Substitutions in a nanobody modelled against a bacterial B box-type protein

The target was a bacterial B box-type domain-containing protein, or possibly one domain of it.

Target sequence: MVIKILESSPLEIIDNFIRDIWVECCGHLSHFLYKKSEVPMNIKLSSFAVGDVLEYEYDFGTTTHIKLKIIDKIESVKDKMIIVLFRNIEPEYKCVECGKIANMICRNCLEFLCEECMDKHECVEEIGEDIVVPLVNSPRTGECAYTGCDEKLVKKYFPKEII

The site comprised strand residues V2, I83, L85 and F86, a loop running from I71 to K80, and further loop residues including I89, P159 and K160. All structures and outcomes came from computational prediction, not laboratory measurement.

Starting nanobody, numbered sequentially rather than by an antibody scheme: QVQLQESGGGLVQAGGSLRLSCAASGNISSNYIMGWYRQAPGKERELVAGITSSGNTFYADSVKGRFTISRDNAKNTVYLQMNSLKPEDTAVYYCAVYNLGGSPYDDDYDYWGQGTQVTVSS

Predicted structure:
């Protein structure tokens, strides 16, 4: 995913964005790391140089890890705090049972499944059908209570419809 | 007004290489991203690679280490060198230019080419 953001923005603006689009499930704690050291969320993006990499961690129990790279600094119109320029597509996962494209994930064992194989999965028999949930386009898919983003909430980040 | 013309697509065997070109004509702002997207049948359009007006590059994870984006000295043409091609790379490849000096809600914010077909046989 590639975003445009004002360099006057604090890291907190990126935390809110990542929560909105990828990770928010239960209001877990998060932080940013730079060169393995935690950085305050009130630090402005102007404090970093092109090529710098930040790490973001959400939920210190079942941690979701995201890397952020400063690609460029450019003159732009001051329109909104964050605009998504390029949205990633969902990675292709293979069903562990049949090798077809998976569209489901088990929340207990994190195995990928297709709809045809999900009712044969051992965790469904032991725990119940609700343990297998749809895959979502996020690094947090299948983790904790995460089920995807609120599509109405995230529309503010997309100036045009997804092509 | 910017017009984009892709070329260099075609049929290639797995493990082969292709080089795509995107020639831009018209007035491009001094602050831009040029890039490549692809769309396979029945799939959403995805980012492949981009290059900023400063020459900084970025890639989708699926193509890192195999694809290289570059531009000429005039900065009106971008290239995508595609090595170690796989059947999964089969798609229509689109060139796009984003005017980063403009508003993302304006009609002149982004321009798209017509696409070039890349087919990778197994």
């Amino acid at each position: 995913m590639v975003i445009k953001i004002l360099e006057s923005s604090p890291l907190e603006i990126i935390d809110n964005f990542i929560r909105d689009i990828w990770v928010e499930c239960c209001g877990h704690l998060s932080h940013f790391l730079y060169k393995k050291s935690e950085v305050p969320m009130n630090i402005k993006l102007s404090s970093f140089a092109v090529g710098d990499v930040l790490e973001y961690e959400y939920d210190f129990g079942t941690t979701t890890h995201i890397k952020l790279k400063i690609i460029d600094k450019i003159e732009s119109v001051k329109d909104k705090m964050i605009i998504v320029l390029f949205r990633n597509i969902e990675p292709e996962y293979k069903c562990v049972e049949c090798g077809k494209i998976a569209n489901m994930i088990c929340r207990n064992c994190l195995e990928f499944l297709c709809e045809e194989c999900m009712d044969k999965h051992e965790c469904v028999e032991e725990i119940g059908e609700d343990i297998v949930v749809p895959l979502v386009n996020s690094p947090r898919t299948g983790e904790c209570a995460y089920t995807g983003c609120d599509e109405k909430l995230v529309k503010k980040y997309f100036p045009k419809e997804i092509i | 007004q910017v017009q984009l013309q892709e070329s260099g697509g075609g049929l290639v065997q797995a493990g082969g290489s292709l080089r795509l070109s995107c020639a831009a004509s018209g007035n491009i702002s001094s602050n831009y991203i040029m890039g490549w997207y692809r769309q396979a049948p029945g799939k959403e359009r995805e980012l492949v690679a981009g290059i900023t007006s400063s020459g900084n590059t970025f890639y989708a994870d699926s193509v890192k280490g195999r694809f290289t984006i570059s531009r000429d000295n005039a900065k009106n043409t971008v290239y995508l060198q595609m090595n170690s091609l796989k059947p999964e790379d089969t798609a229509v490849y689109y060139c796009a230019v984003y005017n980063l000096g403009g508003s993302p809600y304006d009609d002149d914010y982004d321009y798209w080419g017509q696409g070039t077909q890349v087919t990778v046989s197994s």

Initially, binder I33, Y37, L47, F58 and Y98 surrounded target F86. Binder T52, S54 and N56 in CDR2 hydrogen-bonded to target D72, while CDR3 stretched from target I74 to K160. Each mutant was built on and compared with the working design, the best obtained up to that point.

S54N+L100Y+P104G was a large loss for predicted binding and was discarded. In CDR2, N54 kept the hydrogen bond to target D72. In CDR3, however, Y100 lost leucine's contact with target L85 and its backbone hydrogen bond to target S76, lying against target K4 and I74 instead. G104 gave up proline's contacts with target D79, I83 and P159, and the nanobody shifted. The CDR3 losses were a plausible cause, although no substitution was isolated.

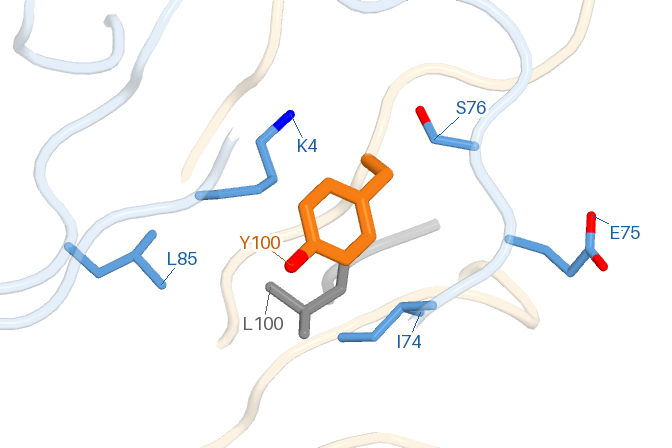
L100Y near target K4, I74, S76 and L85, with the old side chain gray, the new one orange and target residues blue. Each close-up shows one of several predicted models, with close polar atoms joined by dashes; the description keeps to bonds found in a majority of the models.

Following P104L, the nanobody was predicted to bind more tightly, and this mutant became the working design. Leucine retained the packing against target I83 and P159 and added a backbone hydrogen bond to target D79. Unlike proline, leucine has a backbone NH to donate, and unlike the glycine tried earlier, it can also cover a hydrophobic patch. That combination probably suited this position.

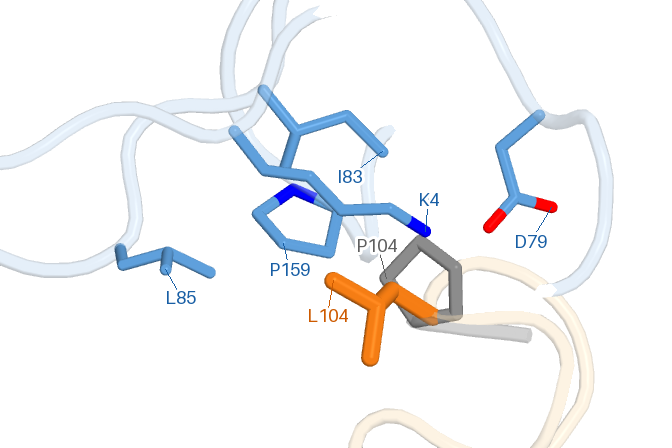
P104L with target D79, I83, L85 and P159.

Y105H worsened predicted affinity sharply and was rejected. This CDR3 tyrosine had lain against target D79, K80, I83 and P159 and hydrogen-bonded to the backbone of target K156. Histidine made no stable contact, the pose moved, and binder S103 and L104 lost their hydrogen bonds to target D79. The smaller, more polar ring apparently could not replace tyrosine in this arrangement of the loop.

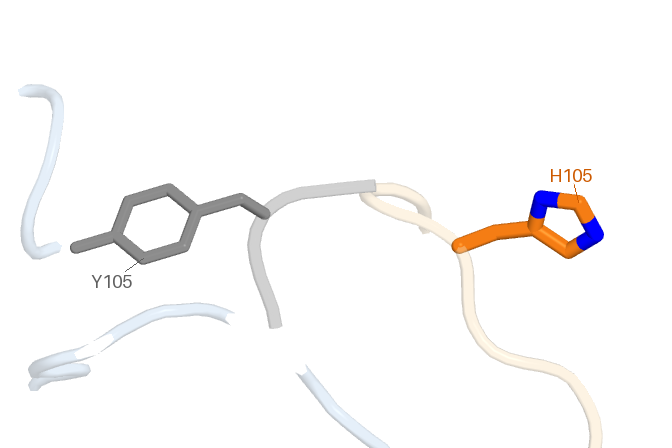
Y105H, with the old binder laid onto the new pose and no target residue close enough to draw.

With Y98I+G101L+G102K, modelled binding appeared enhanced, and all three CDR3 substitutions were carried forward. I98 packed against target F86 as tyrosine had, while L101 and K102 only brushed the target loop around V77. Nearby, binder L100 gained a backbone hydrogen bond with target V77, and binder N31 and T52 reached target I74, although binder Y105 loosened. Replacing two flexible glycines may have steadied CDR3, but the contributions could not be separated.

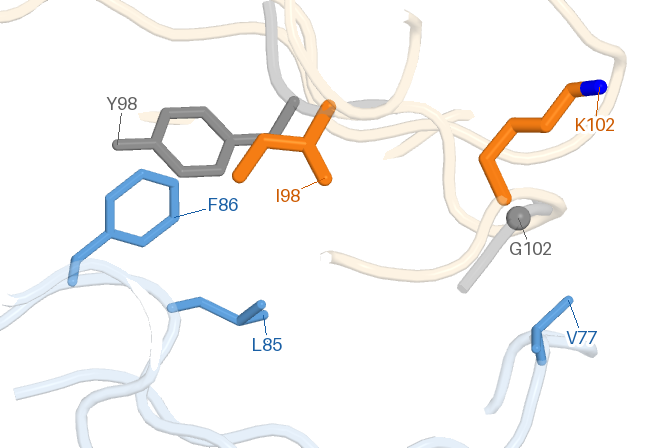
Y98I and G102K with target V77, L85 and F86.

M34R was essentially neutral for predicted binding and was not adopted. Neither methionine nor arginine at this CDR1 position made a lasting contact with the target. A few contacts changed elsewhere, including loss of the salt bridge between binder K43 and target E92, without evident net effect.

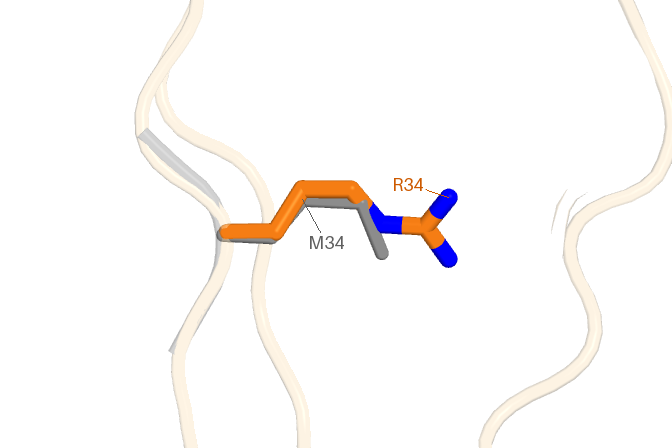
M34R, with no target residue close enough to draw.

After N56I, the nanobody was expected to bind less tightly, so asparagine was retained. Isoleucine still touched target D72 and added contact with target I71, but its side chain could not hydrogen-bond to the D72 carboxylate. The extra hydrophobic contact apparently did not compensate for depriving that charge of a polar partner.

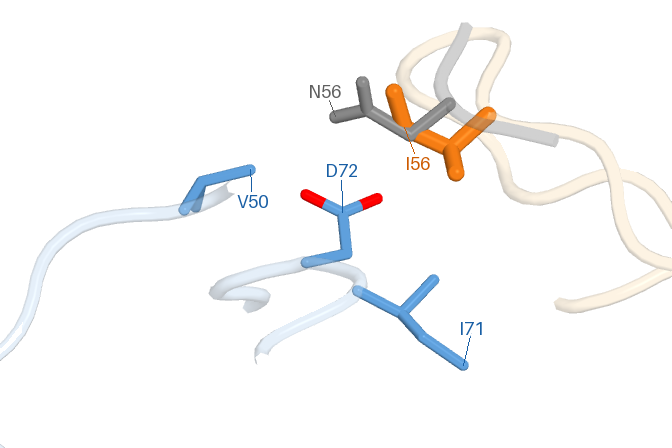
N56I with target V50, I71 and D72.

For T52R+N56R+I98W, predicted affinity fell steeply, and the mutant was dropped. No reliable binding pose emerged, so its contacts could not be assigned. The substitutions replaced two compact hydrogen-bonding partners of target D72 and the isoleucine beside target F86 with much larger residues. Arginine complements aspartate in charge, but crowding at either location may have outweighed that attraction.

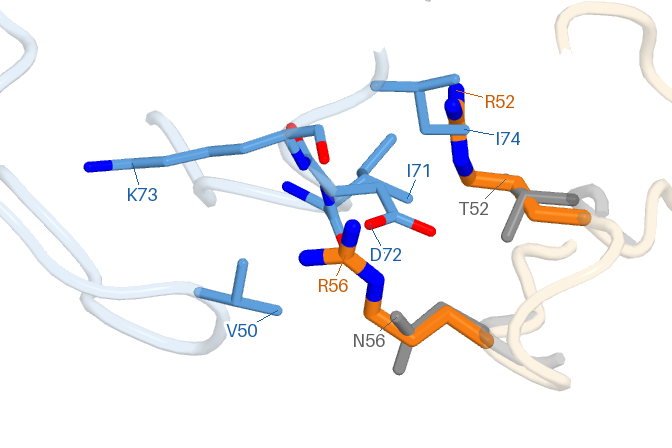
T52R and N56R laid onto the earlier design's pose, with target I71, D72, K73 and I74.

In the presence of I33L+F58M+I98R, computed binding appeared greatly diminished, and the working design was unchanged. All three positions had packed against target F86. L33 in CDR1 kept that contact and added target L85, whereas M58 in CDR2 kept target V2 and F86 but lost I71. R98 left F86 and hydrogen-bonded to the backbone of target L85. Weakening this hydrophobic cluster while introducing a charge was a likely, though not isolated, cause.

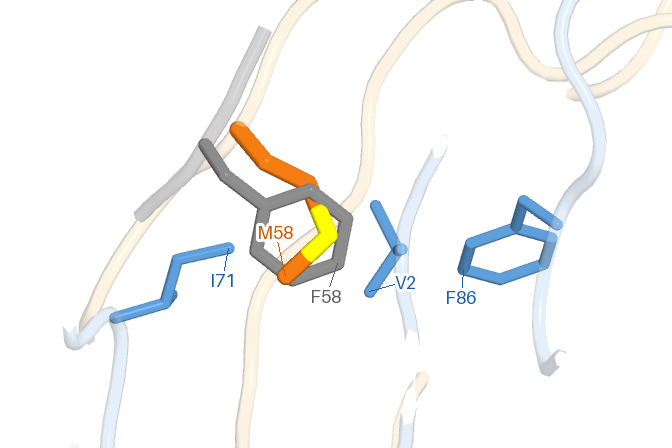
F58M with target V2, I71 and F86.

F58N was a large loss for predicted binding and was not kept. Phenylalanine had spanned target V2, I71 and F86, while asparagine reached only I71. This single substitution suggested that the patch needed a large nonpolar side chain, consistent with the incomplete coverage by methionine in the preceding mutant.

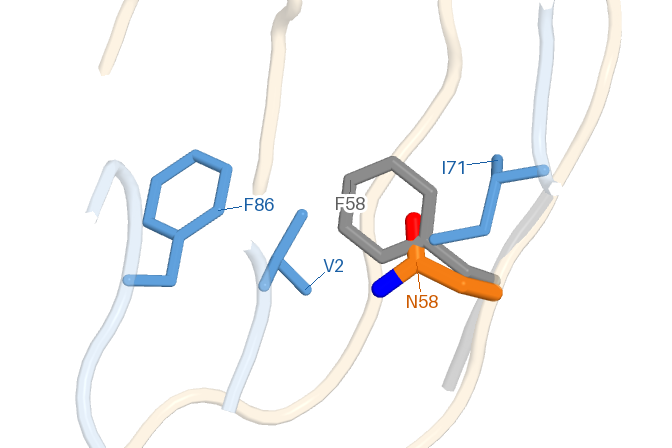
F58N with target V2, I71 and F86.

Following L101F, the nanobody was predicted to bind less tightly, and leucine stayed. Leucine had only grazed target E75 and V77, whereas phenylalanine pressed against target E75 and S76. The salt bridge between binder D110 and target K160 also disappeared. An aromatic ring may have been a poor match for this polar stretch, but the contacts gave no clear explanation.

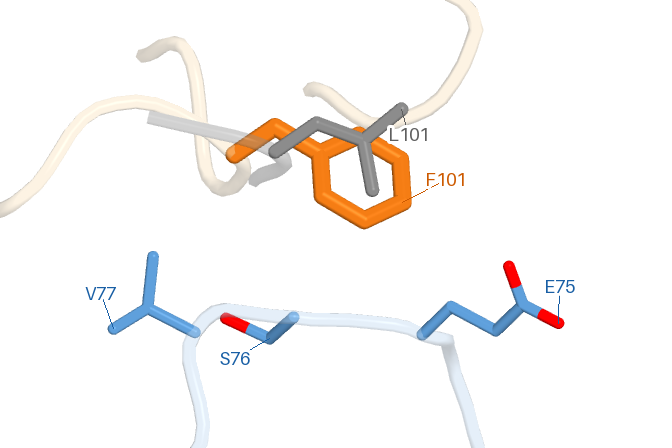
L101F with target E75, S76 and V77.

N31R+N99D+Y105H left predicted affinity about the same and was set aside. In CDR1, R31 kept contact with target I74 and exchanged a hydrogen bond to the backbone of target E75 for a salt bridge with that residue. CDR3 position 99 had no steady contact before or after. H105 again failed to engage, but here tyrosine had only skimmed target K80. Histidine may therefore have cost less than before, or the other substitutions may have offset it.

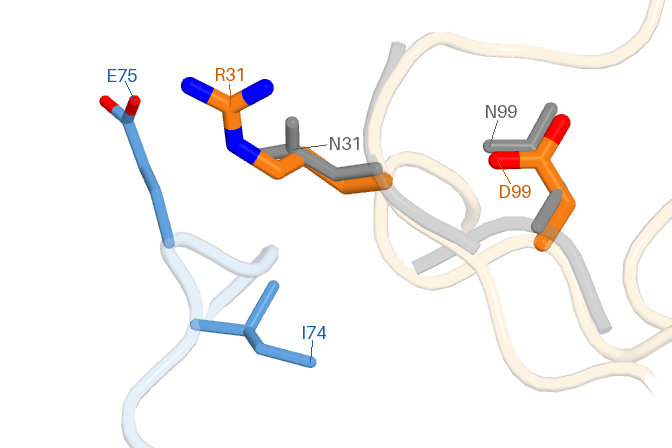
N31R and N99D with target I74 and E75.

With M34R+N99D+D110L, modelled binding appeared enhanced, and this mutant became the working design. R34 and D99 made no stable target contact. In CDR3, L110 traded the salt bridge with target K160 for hydrophobic packing against target I163. Binder L104 gained a backbone hydrogen bond with K160, and binder Y105 settled against target D79 and K80. D110L was the most direct explanation, but it was never tested alone, and indirect effects of its companions remained possible.

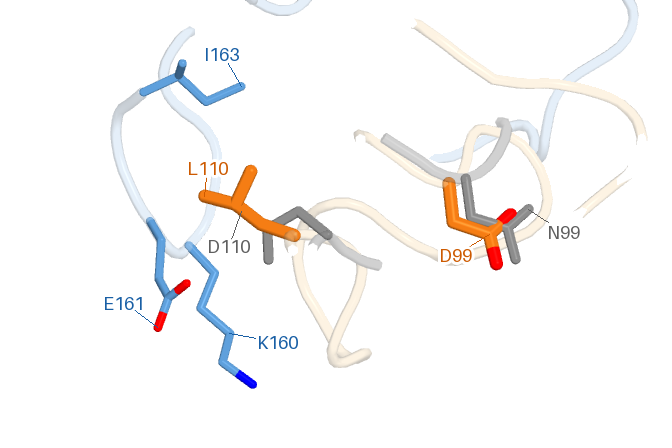
D110L and N99D with target K160, E161 and I163.

K102L+L104A+L110D was a loss for predicted binding and was rejected. Position 102 remained marginal, near target V77. A104 still touched target I83 and P159 but lacked the backbone hydrogen bonds to target D79 and K160. D110 restored the K160 salt bridge at the expense of contact with target I163, and binder Y37 and Y105 also lost contacts. The result was consistent with a preference for leucine at 104, 110 or both.

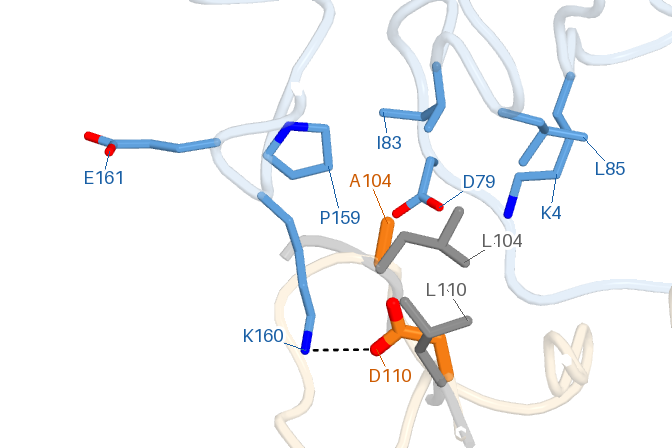
L104A and L110D with target D79, I83, P159 and K160.

After N31R+T52I+L104A, the nanobody was expected to bind less tightly, and the mutant was discarded. R31 again formed a salt bridge with target E75, but I52 lost threonine's hydrogen bond to target D72 and its contact with target I74. A104 kept the backbone bond to target D79 and lost that to K160. As in the other alanine mutant, binder Y105 withdrew from target D79 and K80, suggesting that L104 helped position its neighbor. Either T52I or L104A could have contributed.

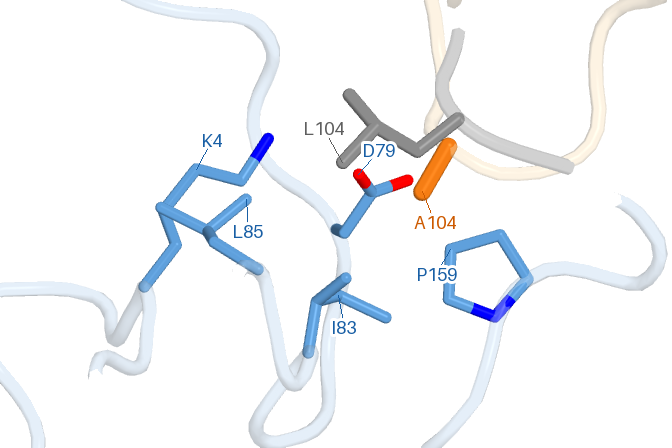
L104A with target D79, I83, L85 and P159.

N31K roughly maintained predicted affinity and was not adopted. Lysine lay against target I74 and E75, losing asparagine's hydrogen bond to the E75 backbone without forming a salt bridge. Together with the arginine mutants, this gave no evidence that positive charge here was beneficial.

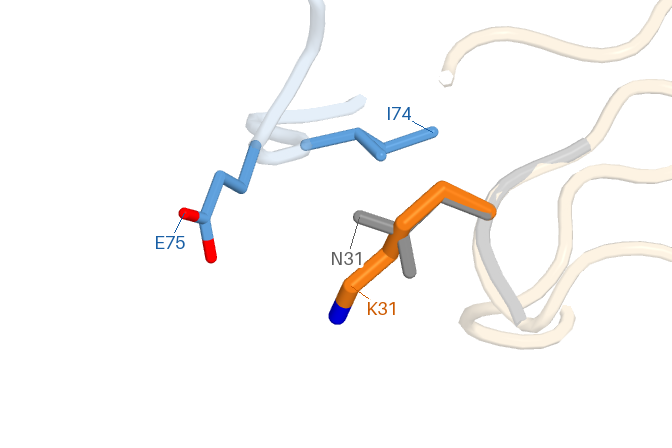
N31K with target I74 and E75.

The best design overall carried M34R+Y98I+N99D+G101L+G102K+P104L+D110L. Its modelled interface was confident, and its predicted binding was far better than that of the starting nanobody.

Final sequence: QVQLQESGGGLVQAGGSLRLSCAASGNISSNYIRGWYRQAPGKERELVAGITSSGNTFYADSVKGRFTISRDNAKNTVYLQMNSLKPEDTAVYYCAVIDLLKSLYDDDYLYWGQGTQVTVSS

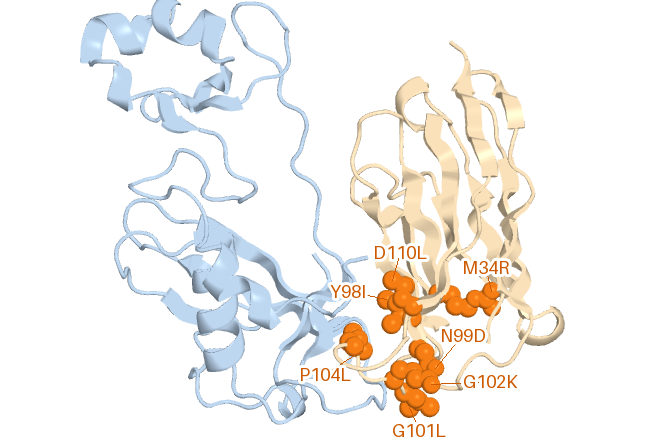
The final complex, with the target pale blue, the binder pale orange and side chains differing from the start as orange spheres.

The predictions favored a hydrophobic cluster around target F86, formed by binder I33, Y37, L47, F58 and I98, with phenylalanine at 58 also covering target V2 and I71. Target D72 was best served by compact hydrogen-bonding side chains at binder positions 52, 54 and 56. In CDR3, the favored arrangement placed L100 on target I74, L104 on target I83 and P159, Y105 across target K80, F158 and P159, and L110 on target I163, supported by backbone hydrogen bonds to the target loops. Binder positions 31 and 34 appeared tolerant.

The predictions argued against a small polar residue at binder position 58, isoleucine at 56, phenylalanine at 101 and histidine in place of a well-seated Y105. On weaker evidence from combined substitutions, they also disfavored arginines at 52 and 56, tryptophan or arginine at 98, tyrosine at 100, and glycine or alanine at 104.